A tryptophan sat in a loop of the target, a MarR family transcriptional regulator from Actinomycetes, with an arginine beside it and an acidic loop nearby. This was the site for a 64-residue minibinder. Every structure and outcome here was computed, so statements about binding describe the quality of a modelled interface, with no experiment behind them.

Target sequence: MADGVRWLDDAERAAWTGYRQMKRALDARVASELTADSGLSEPDYDVLSLLNDSAAPRWCIKDLGTRLLWSPSRTSHHLARMASRGLIDRFPCETDARGTDISLTATGRRAIETAAPAHVESVRRHFIDQLTPTDLADLARITSKVTAHLRSLGQQ

Starting binder: REPLYVLVFEDEKAFERAERRVKDSPLKIKMYPRQRDGKLQLAFRFKGASEEEKREMIRYLLSR

Predicted structure:
Amino acid sequence: MADGVRWLDDAERAAWTGYRQMKRALDARVASELTADSGLSEPDYDVLSLLNDSAAPRWCIKDLGTRLLWSPSRTSHHLARMASRGLIDRFPCETDARGTDISLTATGRRAIETAAPAHVESVRRHFIDQLTPTDLADLARITSKVTAHLRSLGQQ
Amino acid sequence: REPLYVLVFEDEKAFERAERRVKDSPLKIKMYPRQRDGKLQLAFRFKGASEEEKREMIRYLLSR
């Protein structure tokens, strides 16, 4: 095995390339429709969706960034922009003077609740409805395998 | 200054149940439900409860 590299064979390459090409095309289409329908970017939607679905009304900025797999600087920058647009509030943590907490505003909640139906329809039209029940089951199994591996690396 | 109690939950239903129990309590409690350190947390302070009332409330919040 030259150079110690285990190059992908044809089947492995097809699977990897297909996944990457699909993700790129799907993300671009769905993000474009989200913006057209709601004015939200995909990162906006991710933050609002997470906060709206959360049992907790307040999140430490660090925990939000960790949950979204964002760098600290990306987290700080993007949330500042969302706050300036009135979608979230930022305030000092009541129990930690160095912490900053965020919460969903009424405007932010309205934005995500209004955007979600059309966003779900975009995901259905371009992804879910293009797949059979067997395809969906296989995809759930496959993604669970890889996600479990990746999670085990970050747990330590 | 009253101590800050922090209860940590793995289960969203248990967290929501505890939150309701604090809201429904006749005790005066300032509550800070939050996501912190990767966990659902119910942080709170009592405002004038006896030590017995505090112990009973904490036991209640942790019960099924």

The binder's second strand ran along the site, with Q35 resting on that tryptophan, target W59. Its first helix met target A55 and A56, and its R36 formed salt bridges with target D96 and D101. Each candidate was built on the incumbent, the best design up to that point.

The first candidate carried Q35F, and predicted affinity increased greatly. Both glutamine and phenylalanine made backbone hydrogen bonds with the backbone of target R58 and C60, and both lay against target W59, but the ring also reached target D63. A broad, flat side chain probably covered this surface better than a flexible amide. This candidate became the incumbent.

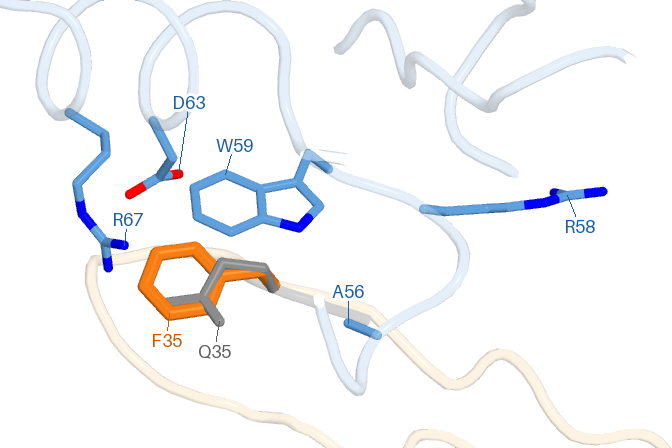
Q35F beside target A56, R58, W59, D63 and R67, with the old side chain in gray, the new one in orange and target residues in blue. Dashes in these pictures mark polar contacts in a single prediction; some don't hold up in repeat predictions, and the text doesn't count them.

E16T+D37E+L40R was predicted to bind far more weakly. In the incumbent, binder E16 and L40 touched target A55 and A56 respectively, while the loop residue D37 hydrogen-bonded through its backbone to target D63. The candidate could not be placed reliably on the target, leaving no new contacts to read and no single swap to blame.

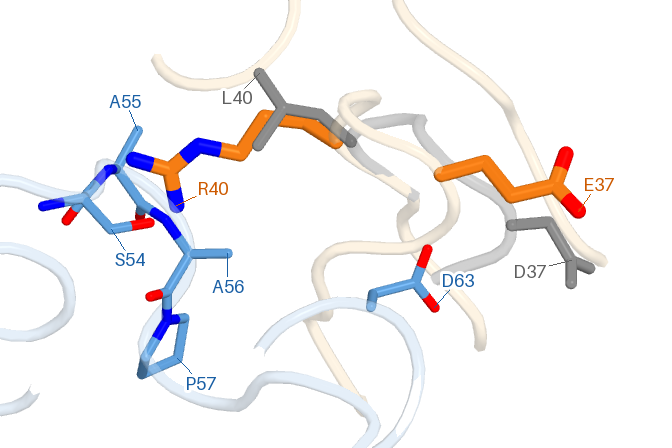
L40R and D37E, overlaid on the earlier pose, with target S54, A55, A56, P57 and D63.

With F15M, the predicted effect was strongly negative. F15, on the binder's first helix, had covered target A55 and A56, and the methionine version found no dependable binding position. Alanines offer a small nonpolar surface, which a rigid ring may have fitted better than a flexible chain.

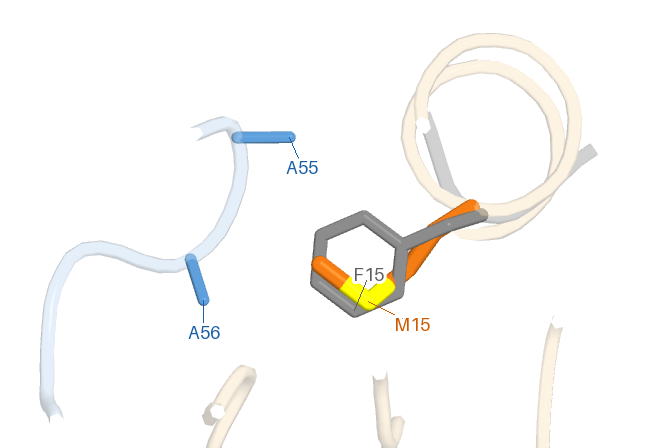
F15M next to target A55 and A56.

The swaps L4R+F15Y+R34E decreased predicted affinity sharply. They put a charge where binder L4 had touched target T95, added a hydroxyl to the ring facing the target's alanines, and reversed the charge of binder R34, which had hydrogen-bonded to T95. Glutamate near an acidic loop was a plausible liability, but the modelled complex was too uncertain to confirm that.

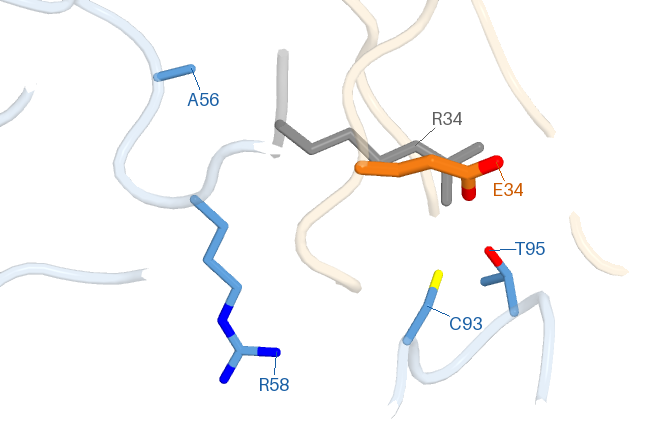
R34E, superimposed on the earlier pose, with target A56, R58, C93 and T95.

Next came F15W+P33E+R45H, which was predicted to bind much worse. It enlarged the ring over target A55 and A56, replaced the second-strand proline lying against target P57, and changed a third-strand arginine that had no consistent partner. No trustworthy arrangement emerged, and the effects of the swaps could not be separated.

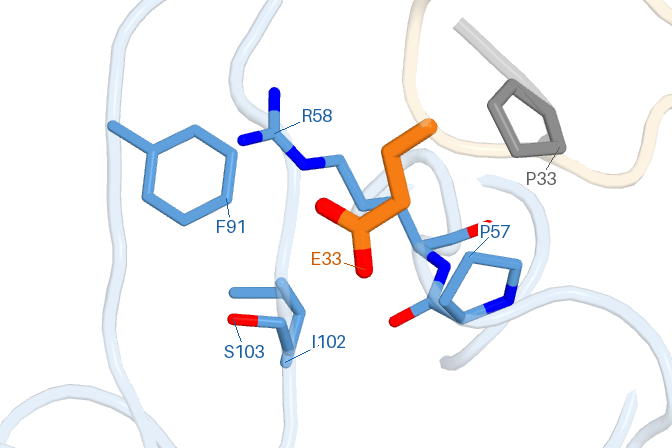
P33E, laid over the earlier pose, with target P57, R58, F91, I102 and S103.

F15H alone brought a large decrease in predicted affinity. Histidine kept a flat ring at the position facing target A55 and A56, though a smaller and more polar one, and the binder's placement became uncertain. Together with the methionine result, this suggested that the patch favored a side chain both aromatic and nonpolar.

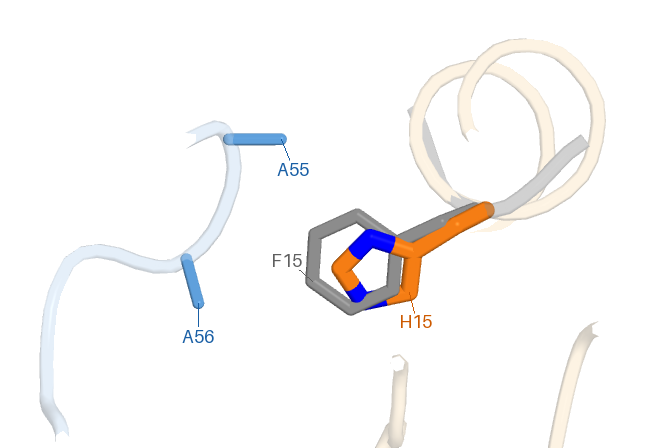
F15H, overlaid on the earlier pose, with target A55 and A56.

The candidate with R34K was predicted to bind more weakly. On the binder's second strand, arginine's hydrogen bond to target T95 gave way to a lysine that leaned on target R58 and formed salt bridges with target E94 and D101. That looked like a good trade on paper, and the contacts did not explain the decline.

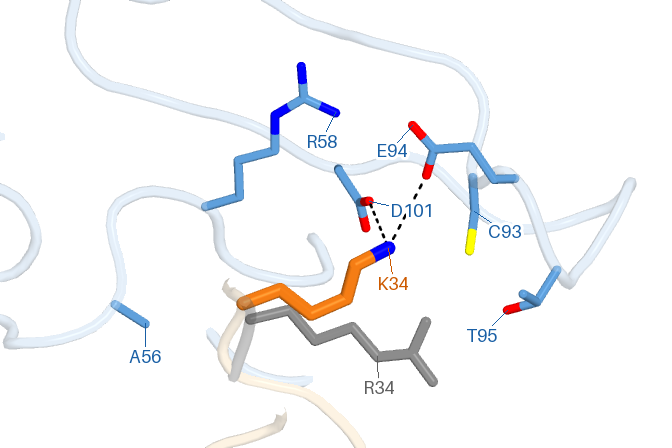
R34K among target A56, R58, C93, E94, T95 and D101.

For L4I, in the loop near the binder's N terminus, the predicted effect was negative. Leucine and isoleucine both touched target T95, so no partner was lost. Isoleucine branches closer to the backbone, which may have made the same contact less comfortable.

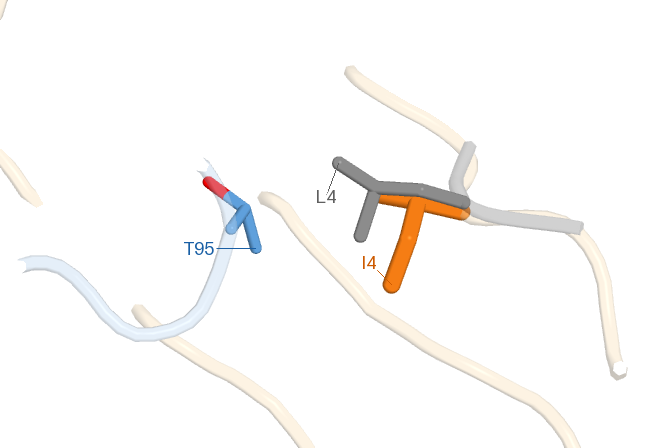
L4I beside target T95.

R34M lowered predicted affinity. Methionine lay against target R58 and T95 but lacked arginine's hydrogen bond to T95. Elsewhere, binder R45 gained a salt bridge with target E94, while binder Y32 lost a contact it had by then made with T95. The missing hydrogen bond may have mattered in such polar surroundings. The incumbent still carried only Q35F.

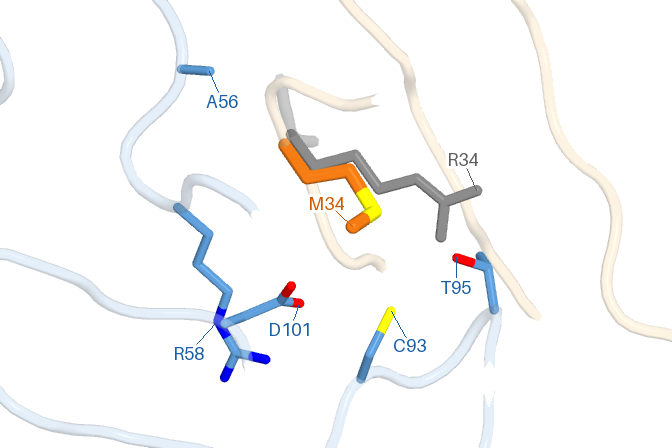
R34M with target A56, R58, C93, T95 and D101.

With L4W, the binder was predicted to bind more tightly. Tryptophan kept the contact with target T95, and the second strand gained partners: binder K30 formed a salt bridge with target E94, and binder Y32 left T95 and picked up target R58 and C93. The larger ring perhaps helped seat the target's acidic loop against the binder, as isoleucine had not. W4 was carried forward.

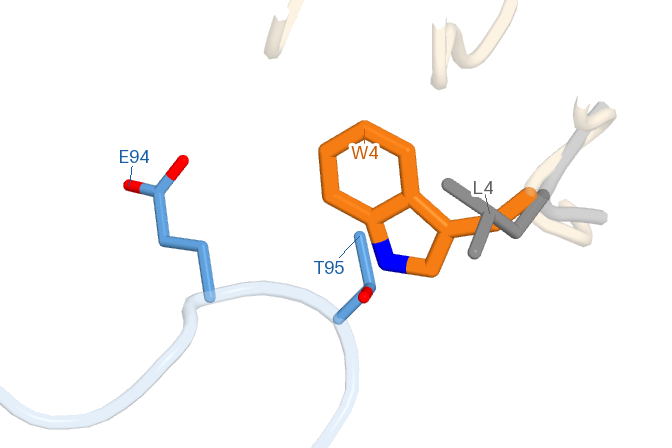
L4W next to target E94 and T95.

F35Q restored the starting glutamine, and predicted affinity fell steeply. The backbone hydrogen bonds with target R58 and C60 survived, as did the contact with target W59, but the side chain no longer lay against target D63. This mirrored the first candidate and showed that W4 could not stand in for the phenylalanine, which stayed.

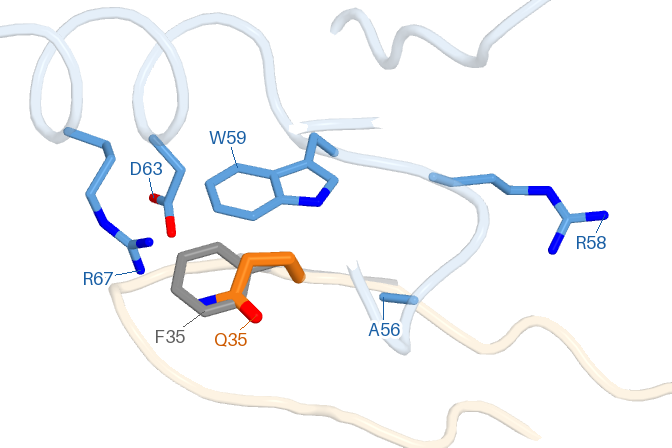
F35Q with target A56, R58, W59, D63 and R67.

E19Q+R34H was predicted to bind better and became the incumbent. Like the arginine before it, H34 rested on target R58, but it hydrogen-bonded to target D101 instead of T95. Binder R36 also gained close contact with target D96. On the first helix, Q19 just grazed target A55, where glutamate had made no lasting contact. A compact polar ring may have suited position 34, though reaching D101 could not be the whole story, since lysine had done so too. Neither swap was tested alone.

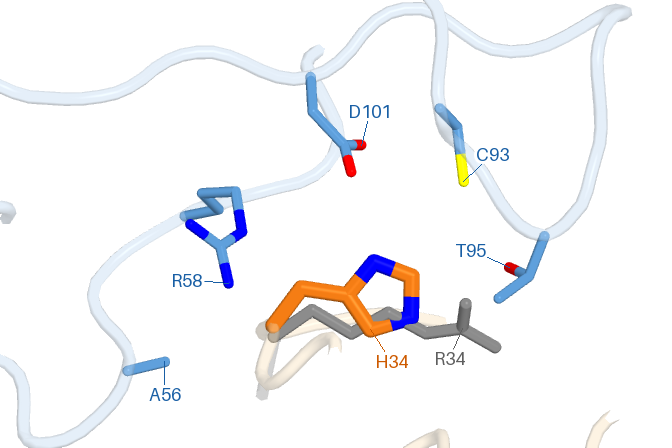
R34H among target A56, R58, C93, T95 and D101.

Combining E12G+Y32F+L40I had a strongly negative predicted effect. Binder E12 had rested on target A55 and hydrogen-bonded to its backbone, whereas glycine hardly reached it. F32 kept the tyrosine's ring contacts but, without the hydroxyl, lost the hydrogen bond to target D101. Binder position 40 stayed at the fringe, and binder F15 gained contact with target P57. The lost hydrogen bonds, or glycine's tendency to loosen a helix, could have been responsible.

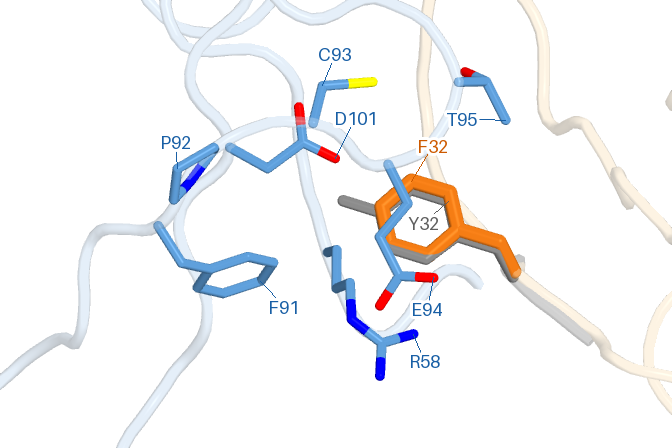
Y32F with target R58, F91, P92, C93, E94, T95 and D101.

F35Q was then applied to the incumbent containing Q19 and H34, and it was predicted to bind far more weakly. Phenylalanine had lain across target W59 and D63, and with glutamine the binder this time had no reliable placement at all. The newer swaps had evidently not made the ring dispensable.

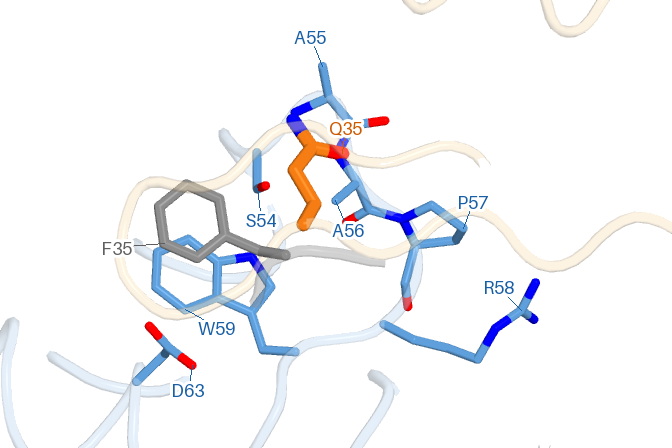
F35Q, superimposed on the earlier pose, with target S54, A55, A56, P57, R58, W59 and D63.

E16I+K30R+F44V increased predicted affinity. I16, on the binder's first helix, touched target A55 more lightly than glutamate had. R30 kept lysine's salt bridge with target E94, and position 44, on the third strand, had no steady target partner before or after. Binder Y32 regained target T95 and let go of target F91. These modest changes pointed to no clear cause, and all three swaps passed into the new incumbent.

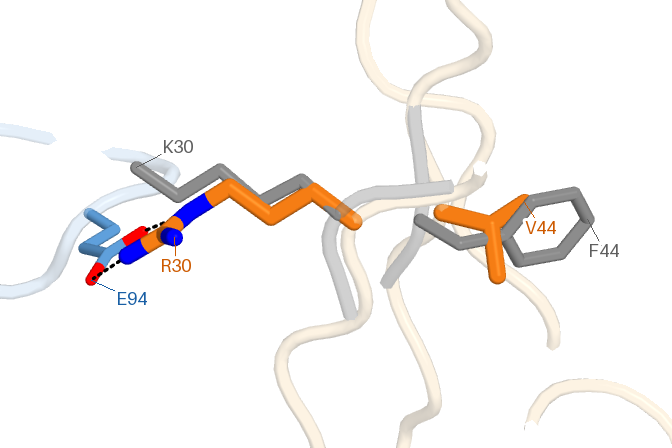
K30R and F44V, shown with target E94.

The pair K13A+H34R was predicted to bind worse. Binder position 13, on the first helix, made no stable target contact in either form. Arginine at 34 stayed against target R58 but moved the hydrogen bond from target D101 back to T95. Binder W4 also lost a hydrogen bond to the backbone of target E94, and binder R36 its packing against target D96. This strengthened the case for histidine, although K13A might have contributed.

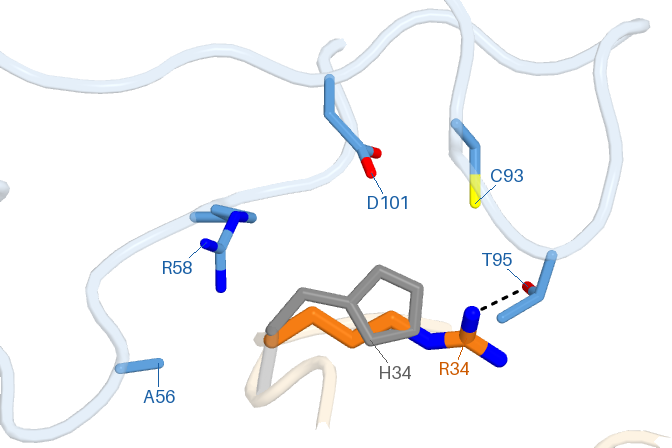
H34R beside target A56, R58, C93, T95 and D101.

R30H left predicted affinity about the same. On the binder's second strand, the salt bridge with target E94 became a hydrogen bond to the same residue. A polar partner for that glutamate seemed sufficient, even without a full positive charge. The incumbent kept R30.

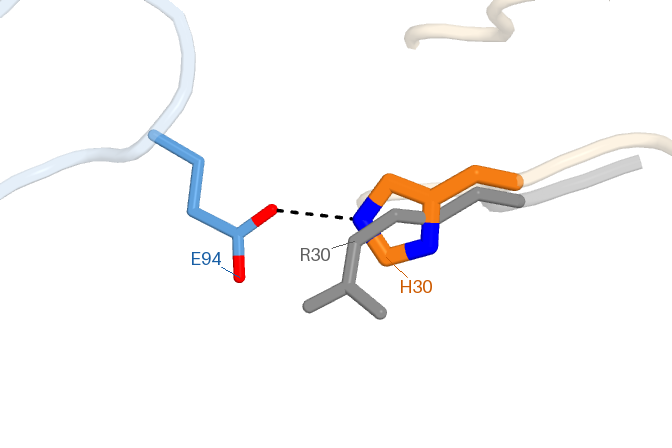
R30H next to target E94.

After Y32V, predicted affinity decreased. The tyrosine had spanned target R58, C93, E94 and T95 and hydrogen-bonded to target D101, while valine reached only E94 and T95. Binder P33 lost its backbone hydrogen bond to target R58, and binder R30 ended up near that same positive charge. Valine was probably too short to bridge the target's two loops.

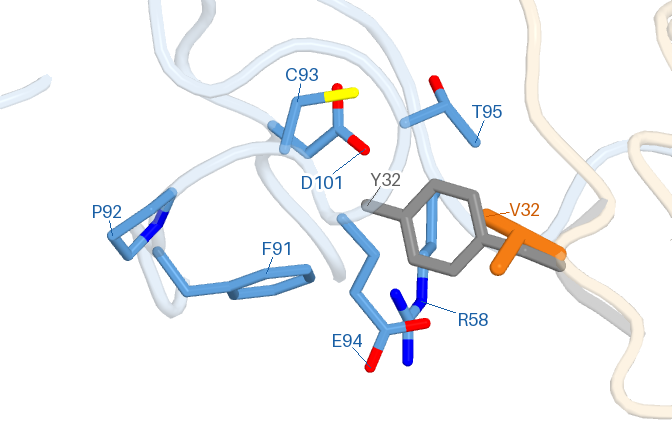
Y32V among target R58, F91, P92, C93, E94, T95 and D101.

P33I+D37E was predicted to bind much more weakly. Proline had rested on target P57 and made a backbone hydrogen bond to target R58, which isoleucine merely brushed. In the binder's loop, E37 lost the backbone hydrogen bond that aspartate had made to target D63. The whole binder shifted, and its Y32 came away from target C93. Either original residue may have helped hold the backbone in shape.

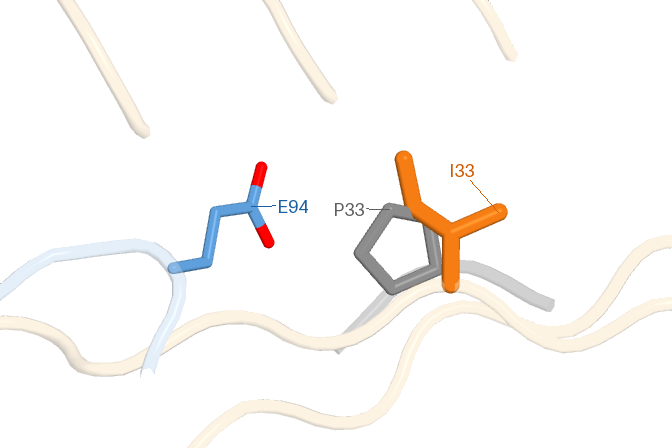
P33I with target E94, the old binder overlaid on the new pose.

The best design overall was the incumbent established by E16I+K30R+F44V. It differed from the start by L4W+E16I+E19Q+K30R+R34H+Q35F+F44V and was predicted to bind far more tightly, with a confidently modelled interface.

Final binder: REPWYVLVFEDEKAFIRAQRRVKDSPLKIRMYPHFRDGKLQLAVRFKGASEEEKREMIRYLLSR

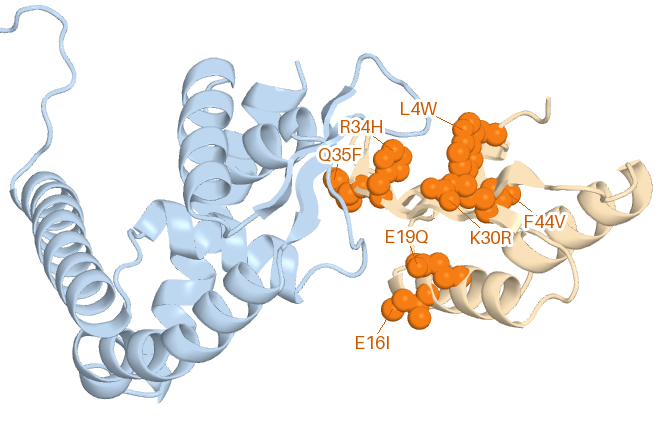
The whole final complex, with the target in pale blue, the binder in pale orange and the side chains that differ from the start as orange spheres.

What the predictions favored against this target was a binder strand paired with the backbone of target R58 and C60 and lined with rings. The clearest preference was for phenylalanine at binder position 35, across target W59 and D63. Tyrosine at 32 linked target R58 to the acidic loop, and histidine seemed the best of the residues tried at 34, with both hydrogen-bonding to target D101. Away from the strand, the models preferred phenylalanine at binder position 15 over the target's alanines and tryptophan at 4 against target E94 and T95. Arginine and histidine at binder position 30 served about equally as partners for target E94, while binder R36, never varied, held a salt bridge with target D96.

The choices the predictions disfavored in the binder were glutamine at 35, methionine or histidine at 15, valine at 32, isoleucine at 4, and lysine or methionine at 34. Keeping binder E12, P33, D37 and L40 also looked prudent, although these were only ever changed alongside other swaps. New salt bridges did not guarantee higher predicted affinity, and the gains that could be traced to a single swap came from a well-placed aromatic ring.